Designing a minibinder against the regulatory protein RecX

Target sequence: MHNPKNIPLEEILNKMRKYCAFQERCVSDVKKKIDKFLVSKNDKIQIINSLTIERYIDEERFAISYCQGKFNTKKWGKQKITNELIKKKISRENIETAINSISKIDYIKSLNNLIDFKIKFIKDKDVFKRNGKLARFLLQRGYEFDIIWNQINKNKIKNE

Starting binder: SIADQVREMAETVLELLEDVLKKLEKTSKKNSRLARKFKKLIRKMRKMLKDLEKNGDTFSEDSLQEMVSQVSKTANFVQARMFIVLDDDDDDDD

This is the structural model for those sequences.
Amino acid sequence: MHNPKNIPLEEILNKMRKYCAFQERCVSDVKKKIDKFLVSKNDKIQIINSLTIERYIDEERFAISYCQGKFNTKKWGKQKITNELIKKKISRENIETAINSISKIDYIKSLNNLIDFKIKFIKDKDVFKRNGKLARFLLQRGYEFDIIWNQINKNKIKNE
Amino acid sequence: SIADQVREMAETVLELLEDVLKKLEKTSKKNSRLARKFKKLIRKMRKMLKDLEKNGDTFSEDSLQEMVSQVSKTANFVQARMFIVLDDDDDDDD
Repeated sequence: MHNPKNIPLEEILNKMRKYCAFQERCVSDVKKKIDKFLVSKNDKIQIINSLTIERYIDEERFAISYCQGKFNTKKWGKQKITNELIKKKISRENIETAINSISKIDYIKSLNNLIDFKIKFIKDKDVFKRNGKLARFLLQRGYEFDIIWNQINKNKIKNE
Repeated sequence: SIADQVREMAETVLELLEDVLKKLEKTSKKNSRLARKFKKLIRKMRKMLKDLEKNGDTFSEDSLQEMVSQVSKTANFVQARMFIVLDDDDDDDD
């Protein structure tokens, strides 16, 4: 007869320390991992508190790392990163800090690199239709409407 | 021309609205307040495009700038919801 409540709290806490040490984790990630063990609600709160006090969990550090990682590796725009951090229950203040860690210069450079990359695969000869497909691609990656069209107008809309 | 740019922007947003609504209609939220809002926005974008086709050369710069603002607000609205509705999980591999 199995009784999961017999697993020592300290053993679960050590497993969570290793989980957090391997990669930056937010509170919601750790809660999901703890839910694989049958622990009381109070013990779950105690584990989260201990990990936070010991600095294994830092929601601001997580938000910045996640934001920079997704921007640098997946070239996500700020709107997509923001939405994913909201899903992870990151506070509004920590999301703002993370988004503001992306320099304006790097953000515009990433957007222009995506424009240059994507435009090569759009076969439409009509500049109007090509710009529309390009803008839609960038909107779906989370870049903002106004910045997209500003960059398209600077680089791609010619009288022709 | 500014009118051509507004038309281009509105068509882009209209296509996005239509795609997101199509996905929403395949879910349990097909009759939701959100789905009704998307249908209303689609009608607004279609009307703007029709007006631009008929009278594009006659709109004042102020009127065209107001249209840009409306398109921008619509784009922001649908963009904020598309990530929830589409359940975009291309790399959700933790």

All structures and binding effects described here are predicted by computation, and none was measured in a laboratory.

Round 1. S72L and F83L give a better predicted binder, which becomes the working design. Leu72 gives up the serine's hydrogen bond to target Asp146 but lies against both that residue and Phe145, whose ring plausibly prefers a nonpolar neighbor. Leu83 keeps the phenylalanine's contacts with target Gln79, Lys80 and Gln140 while losing Asn83, Gly142 and Lys87. Neither mutation can be credited alone.

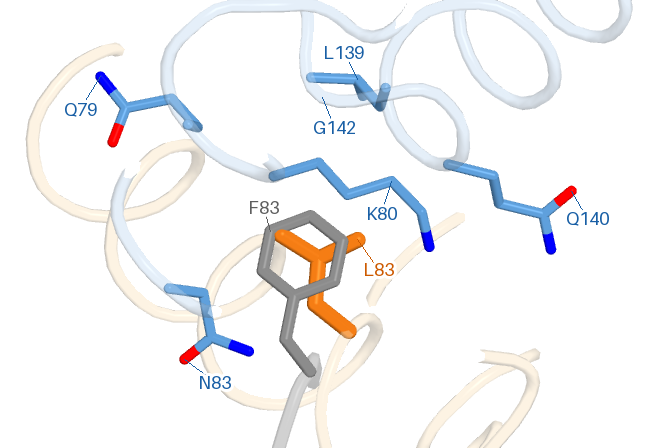
F83L, with the old side chain gray, the new one orange and target residues, including Gln79, Lys80 and Gln140, blue. Each close-up shows one of several predicted models, with close polar atoms joined by dashes; only those that persist from model to model count as bonds in the text.

Round 2. With L16H, M82F and D94F, the modelled interaction gets much weaker. The binder shifts, and its residue 16 moves from target Arg136 to Leu139. Phe82 loses the methionine's packing against target Leu139 and Gln140, making only a backbone hydrogen bond to Asn83, while Phe94 just grazes target Lys74. A rigid ring may fit poorly where the flexible methionine sits.

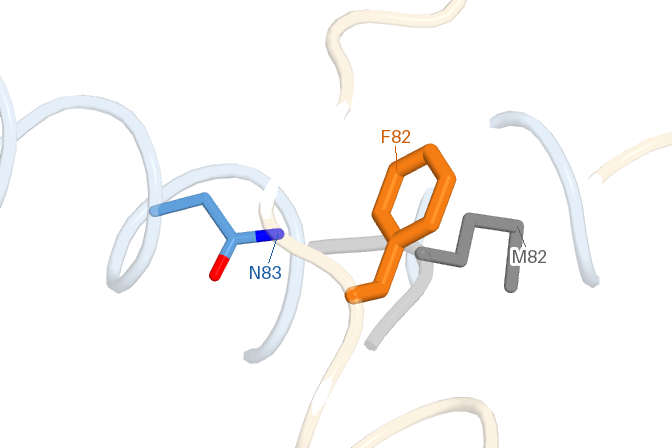
M82F beside target Asn83, with the old binder laid onto the new pose.

Round 3. Q79K and L86D sharply reduce predicted binding. The variant cannot be placed reliably, so only the old contacts offer clues. Binder Leu86 is peripheral, whereas binder Gln79 hydrogen-bonds to the backbone of target Leu139 and Tyr143. Lysine cannot both donate and accept hydrogen bonds as an amide does, making Q79K the likelier cause.

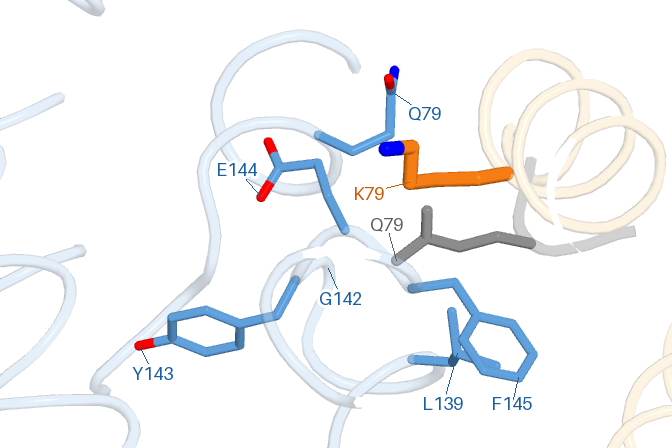
Q79K among target Gln79, Leu139, Tyr143 and Phe145.

Round 4. Q79W with L83Q is far inferior by the score. In a shifted pose, Trp79 touches more of the target and keeps the bond to its Leu139 backbone, but loses the one to Tyr143. Binder Gln83 only skims target Lys80 and Gln140, where leucine rests firmly. Extra bulk seems a poor substitute for well-placed hydrogen bonds.

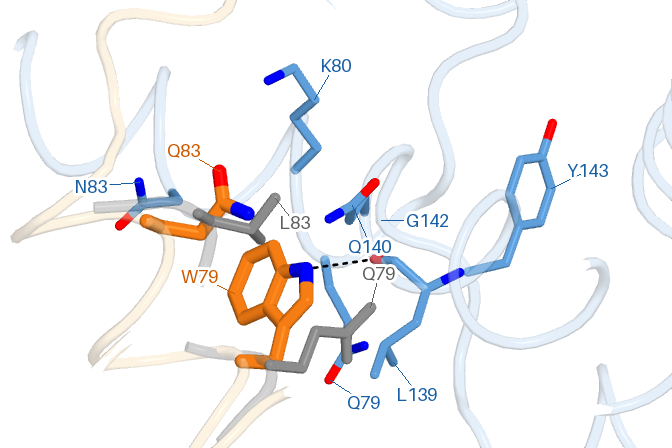
Q79W and L83Q near target Lys80, Leu139, Gln140 and Tyr143.

Round 5. E8N and V13L leave predicted binding about unchanged, and the working design stands. Asn8 trades a salt bridge with target Lys156 for hydrogen bonds to Asn131 and the Phe128 backbone. Leu13 loses the valine's contact with target Phe145. The effects may be small or may cancel.

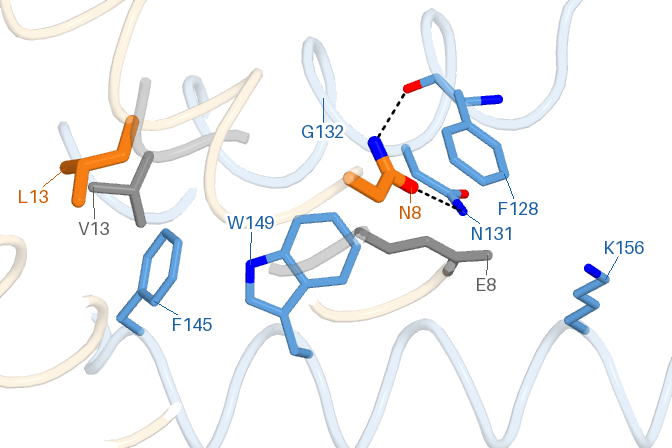
E8N and V13L with target Phe128, Asn131, Phe145 and Lys156.

Round 6. The pair E11L and D88N is predicted to be harmless, but is not kept. Leu11 loses the glutamate's contact with target Phe128, which therefore seems dispensable. Binder residue 88, in the acidic tail, has no lasting partner in either form.

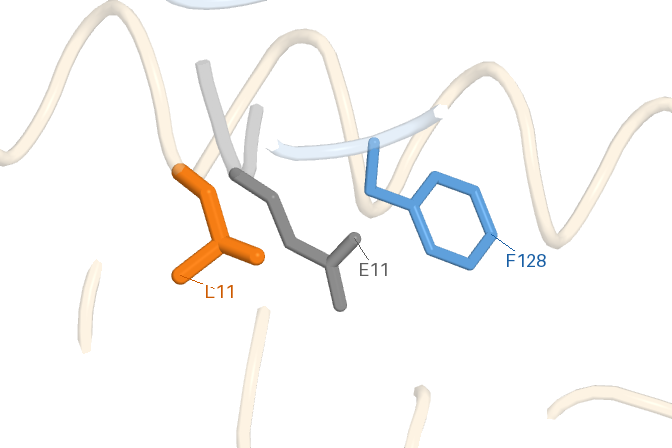
E11L beside target Phe128.

Round 7. Q5H, M82L and D88E make a poorer predicted binder. Leu82 meets target Leu139 and Gln140 as methionine does, and binder residues 5 and 88 remain marginal. The pose shifts, however, separating binder Glu8 from target Lys156 and binder Glu11 from target Phe128. The mutated residues' own contacts do not explain the decline.

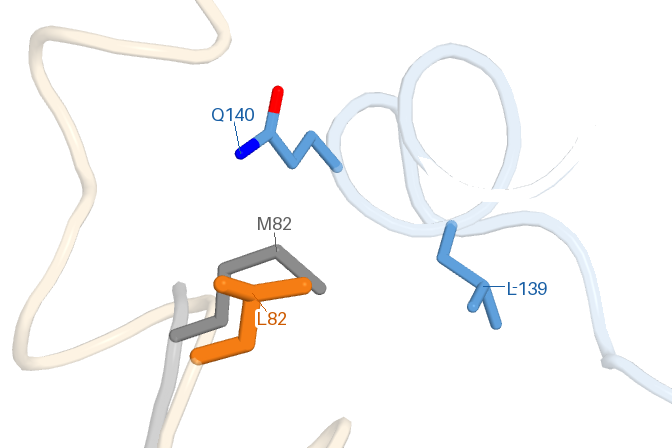
M82L with target Leu139 and Gln140.

Round 8. Together, V13A, L16M and M82L are predicted to be very harmful. The short Ala13 no longer reaches target Phe145, Met16 moves from target Arg136 to Leu139, and Leu82 disengages. Thinner packing along both contacting helices may outweigh a new salt bridge from binder Glu15 to target Arg136.

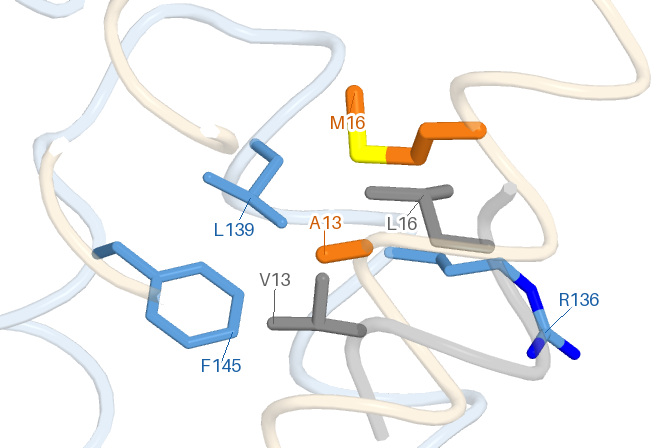
L16M and V13A with target Arg136, Leu139 and Phe145.

Round 9. L16F and D19E strengthen the modelled interaction and enter the working design. Phe16 spans target Arg136 and Leu139, where leucine reaches only the arginine. An aromatic ring can suit both a flat cationic group and an aliphatic side chain. Glu19 preserves the aspartate's salt bridge to Arg136, and binder Glu15 adds another, though binder residues 79, 82 and 83 lose some packing. The Glu15 bridge also appears in rounds 2 and 8, so it does not guarantee a gain.

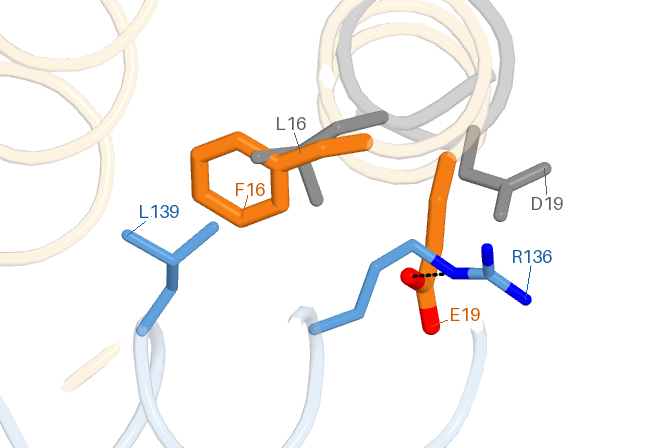
L16F and D19E with target Arg136 and Leu139.

Round 10. E8M and D94N make no clear difference to predicted binding and are set aside. Met8 lies against target Phe128 and Trp149 as glutamate does, without the salt bridge to Lys156, which again looks replaceable. Asn94 merely brushes target Gln23 and Arg25.

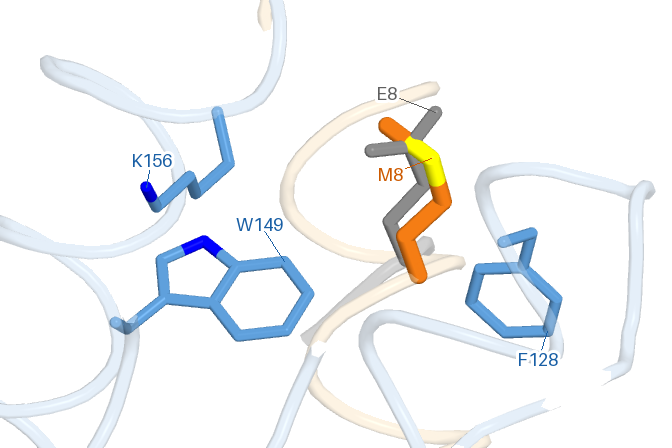
E8M among target Phe128, Trp149 and Lys156.

Round 11. After E11W and K23H, predicted binding is reduced. Trp11 touches target Phe128 just as glutamate does, so its bulk wins no new partner. His23 loses a faint contact with target Gln140, and binder Thr12 parts from target Trp149. The large ring may disturb nearby packing, but either mutation could be responsible.

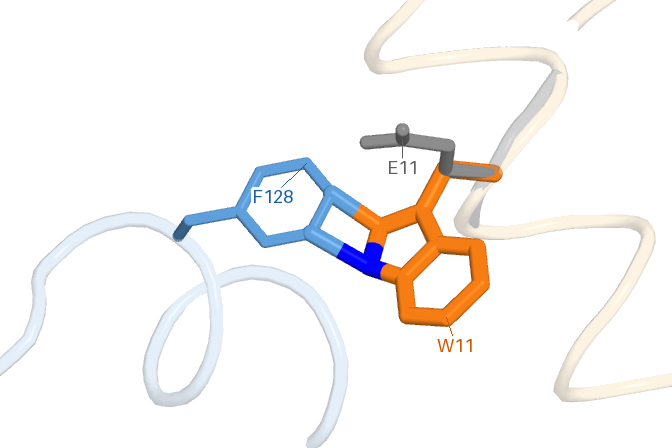
E11W beside target Phe128.

Round 12. M9V, F16K and D91E yield a much poorer predicted binder. No dependable pose emerges. Lys16 would put a positive charge beside target Arg136, and Val9 may be too short to span target Phe145 and Trp149 as methionine does. Both seem likelier causes than the mild change at binder residue 91, which has only glancing contacts beforehand.

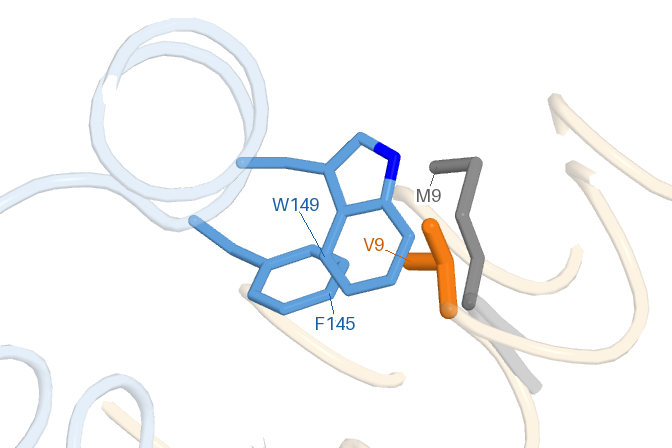
M9V near target Phe145 and Trp149, with the variant laid onto the earlier design's pose.

Round 13. D88N with D94A is about level by the score, so the working design stays. Neither aspartate holds the target steadily. Asn88 comes only lightly against target Lys87 and Ala94 remains free, suggesting that these tail charges matter little here.

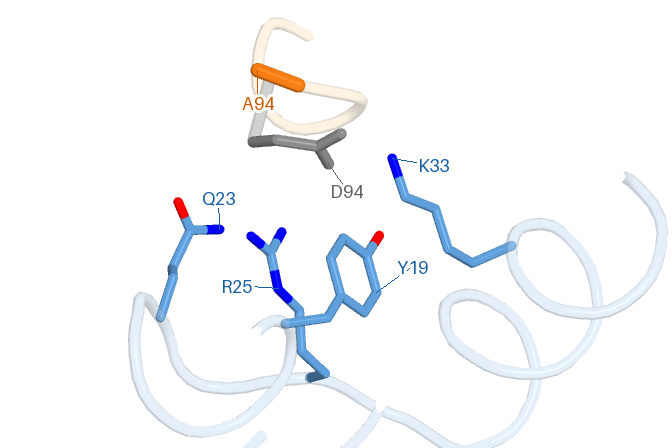
D94A with target Tyr19, Gln23, Arg25 and Lys33.

Round 14. E8G, F16N and D92E greatly weaken the modelled interaction. Gly8 has no side chain to offer target Phe128 or Lys156, and Asn16 keeps target Arg136 but loses Leu139. Salt bridges from binder Glu19 to target Arg136 and from binder residue 92 to target Lys88 also vanish. Losing the ring at 16 probably contributes, though its share cannot be separated.

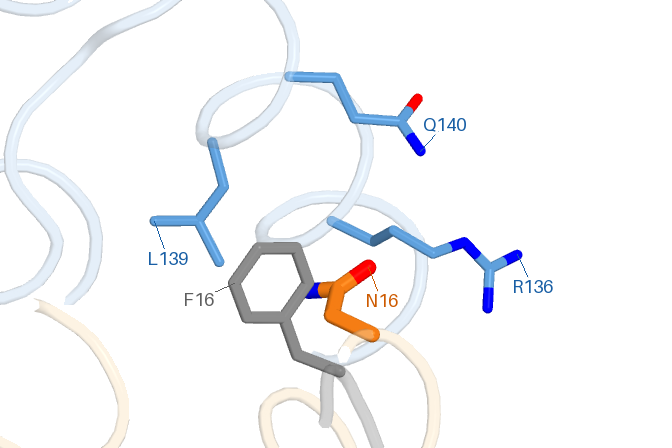
F16N with target Arg136, Leu139 and Gln140.

Round 15. M9Q, I84E and D87S improve predicted binding and are carried forward. Gln9, close to methionine in length, still spans target Phe145 and Trp149. Glu84 stays loosely near target Asn83 and Lys87, where its negative charge might help, while Ser87 gives up a salt bridge to target Lys80. Binder Glu8, Thr12 and Val71 gain contacts with target Asn131, Gly132 and Phe145 respectively, as some other packing is lost. No single contact clearly explains the gain.

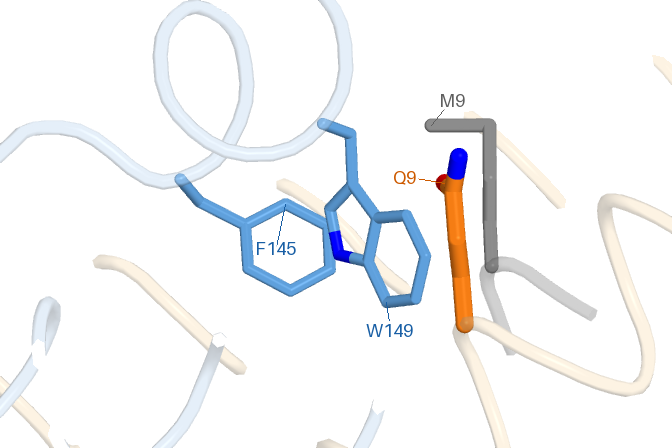
M9Q with target Phe145 and Trp149.

Round 16. E11Q and V13I leave the modelled interaction much the same and are not adopted. Ile13, branched like valine, keeps the contact with target Phe145. Gln11 lets go of target Phe128 at no evident cost, echoing round 6.

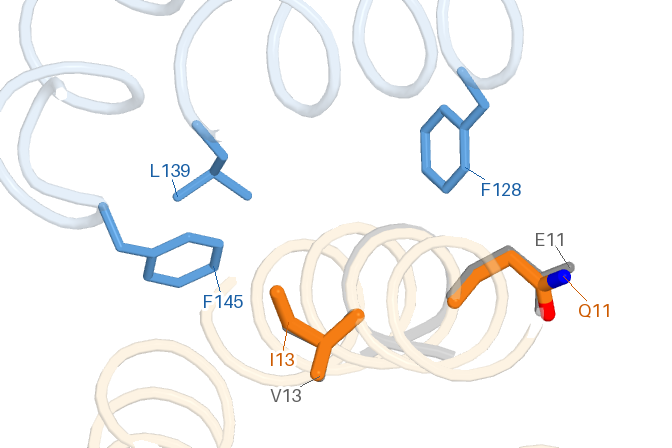
V13I and E11Q with target Phe128, Leu139 and Phe145.

The best design is that of round 15, a far better predicted binder than the start, with a confidently modelled interface. It carries M9Q, L16F, D19E, S72L, F83L, I84E and D87S.

Final sequence: SIADQVREQAETVLEFLEEVLKKLEKTSKKNSRLARKFKKLIRKMRKMLKDLEKNGDTFSEDSLQEMVSQVLKTANFVQARMLEVLSDDDDDDD

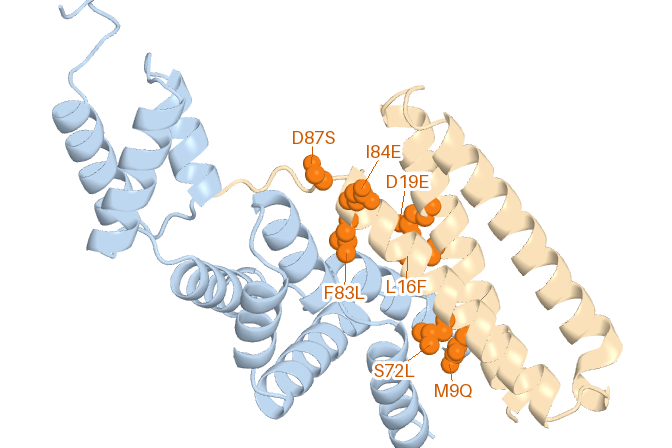
The whole final complex, with the target pale blue, the binder pale orange and side chains that differ from the start as orange spheres.

The predictions favor a binder that engages RecX through its first and third helices, although every round combines mutations and single-position preferences remain inferences. Target Arg136 and Leu139 suit phenylalanine at binder position 16, with glutamates at 15 and 19 pairing with the arginine. The backbone of target Leu139 and Tyr143 suits a glutamine at binder position 79, supported by methionine at 82 and leucine at 83. Target Phe145 favors a largely nonpolar surround of binder Val13, Val71, Leu72 and Ala75, with a long side chain such as glutamine at 9 also reaching target Trp149.

Binder position 8 tolerates asparagine or methionine, position 11 leucine or glutamine, and tail positions 88 and 94 the loss of their charge. The changes to avoid, judging by the poorer predicted binders, are lysine or tryptophan at 79, polar residues or methionine at 16, and replacement of Met82. Tryptophan at 11 and trimming to glycine at 8, valine at 9 or alanine at 13 are also suspect.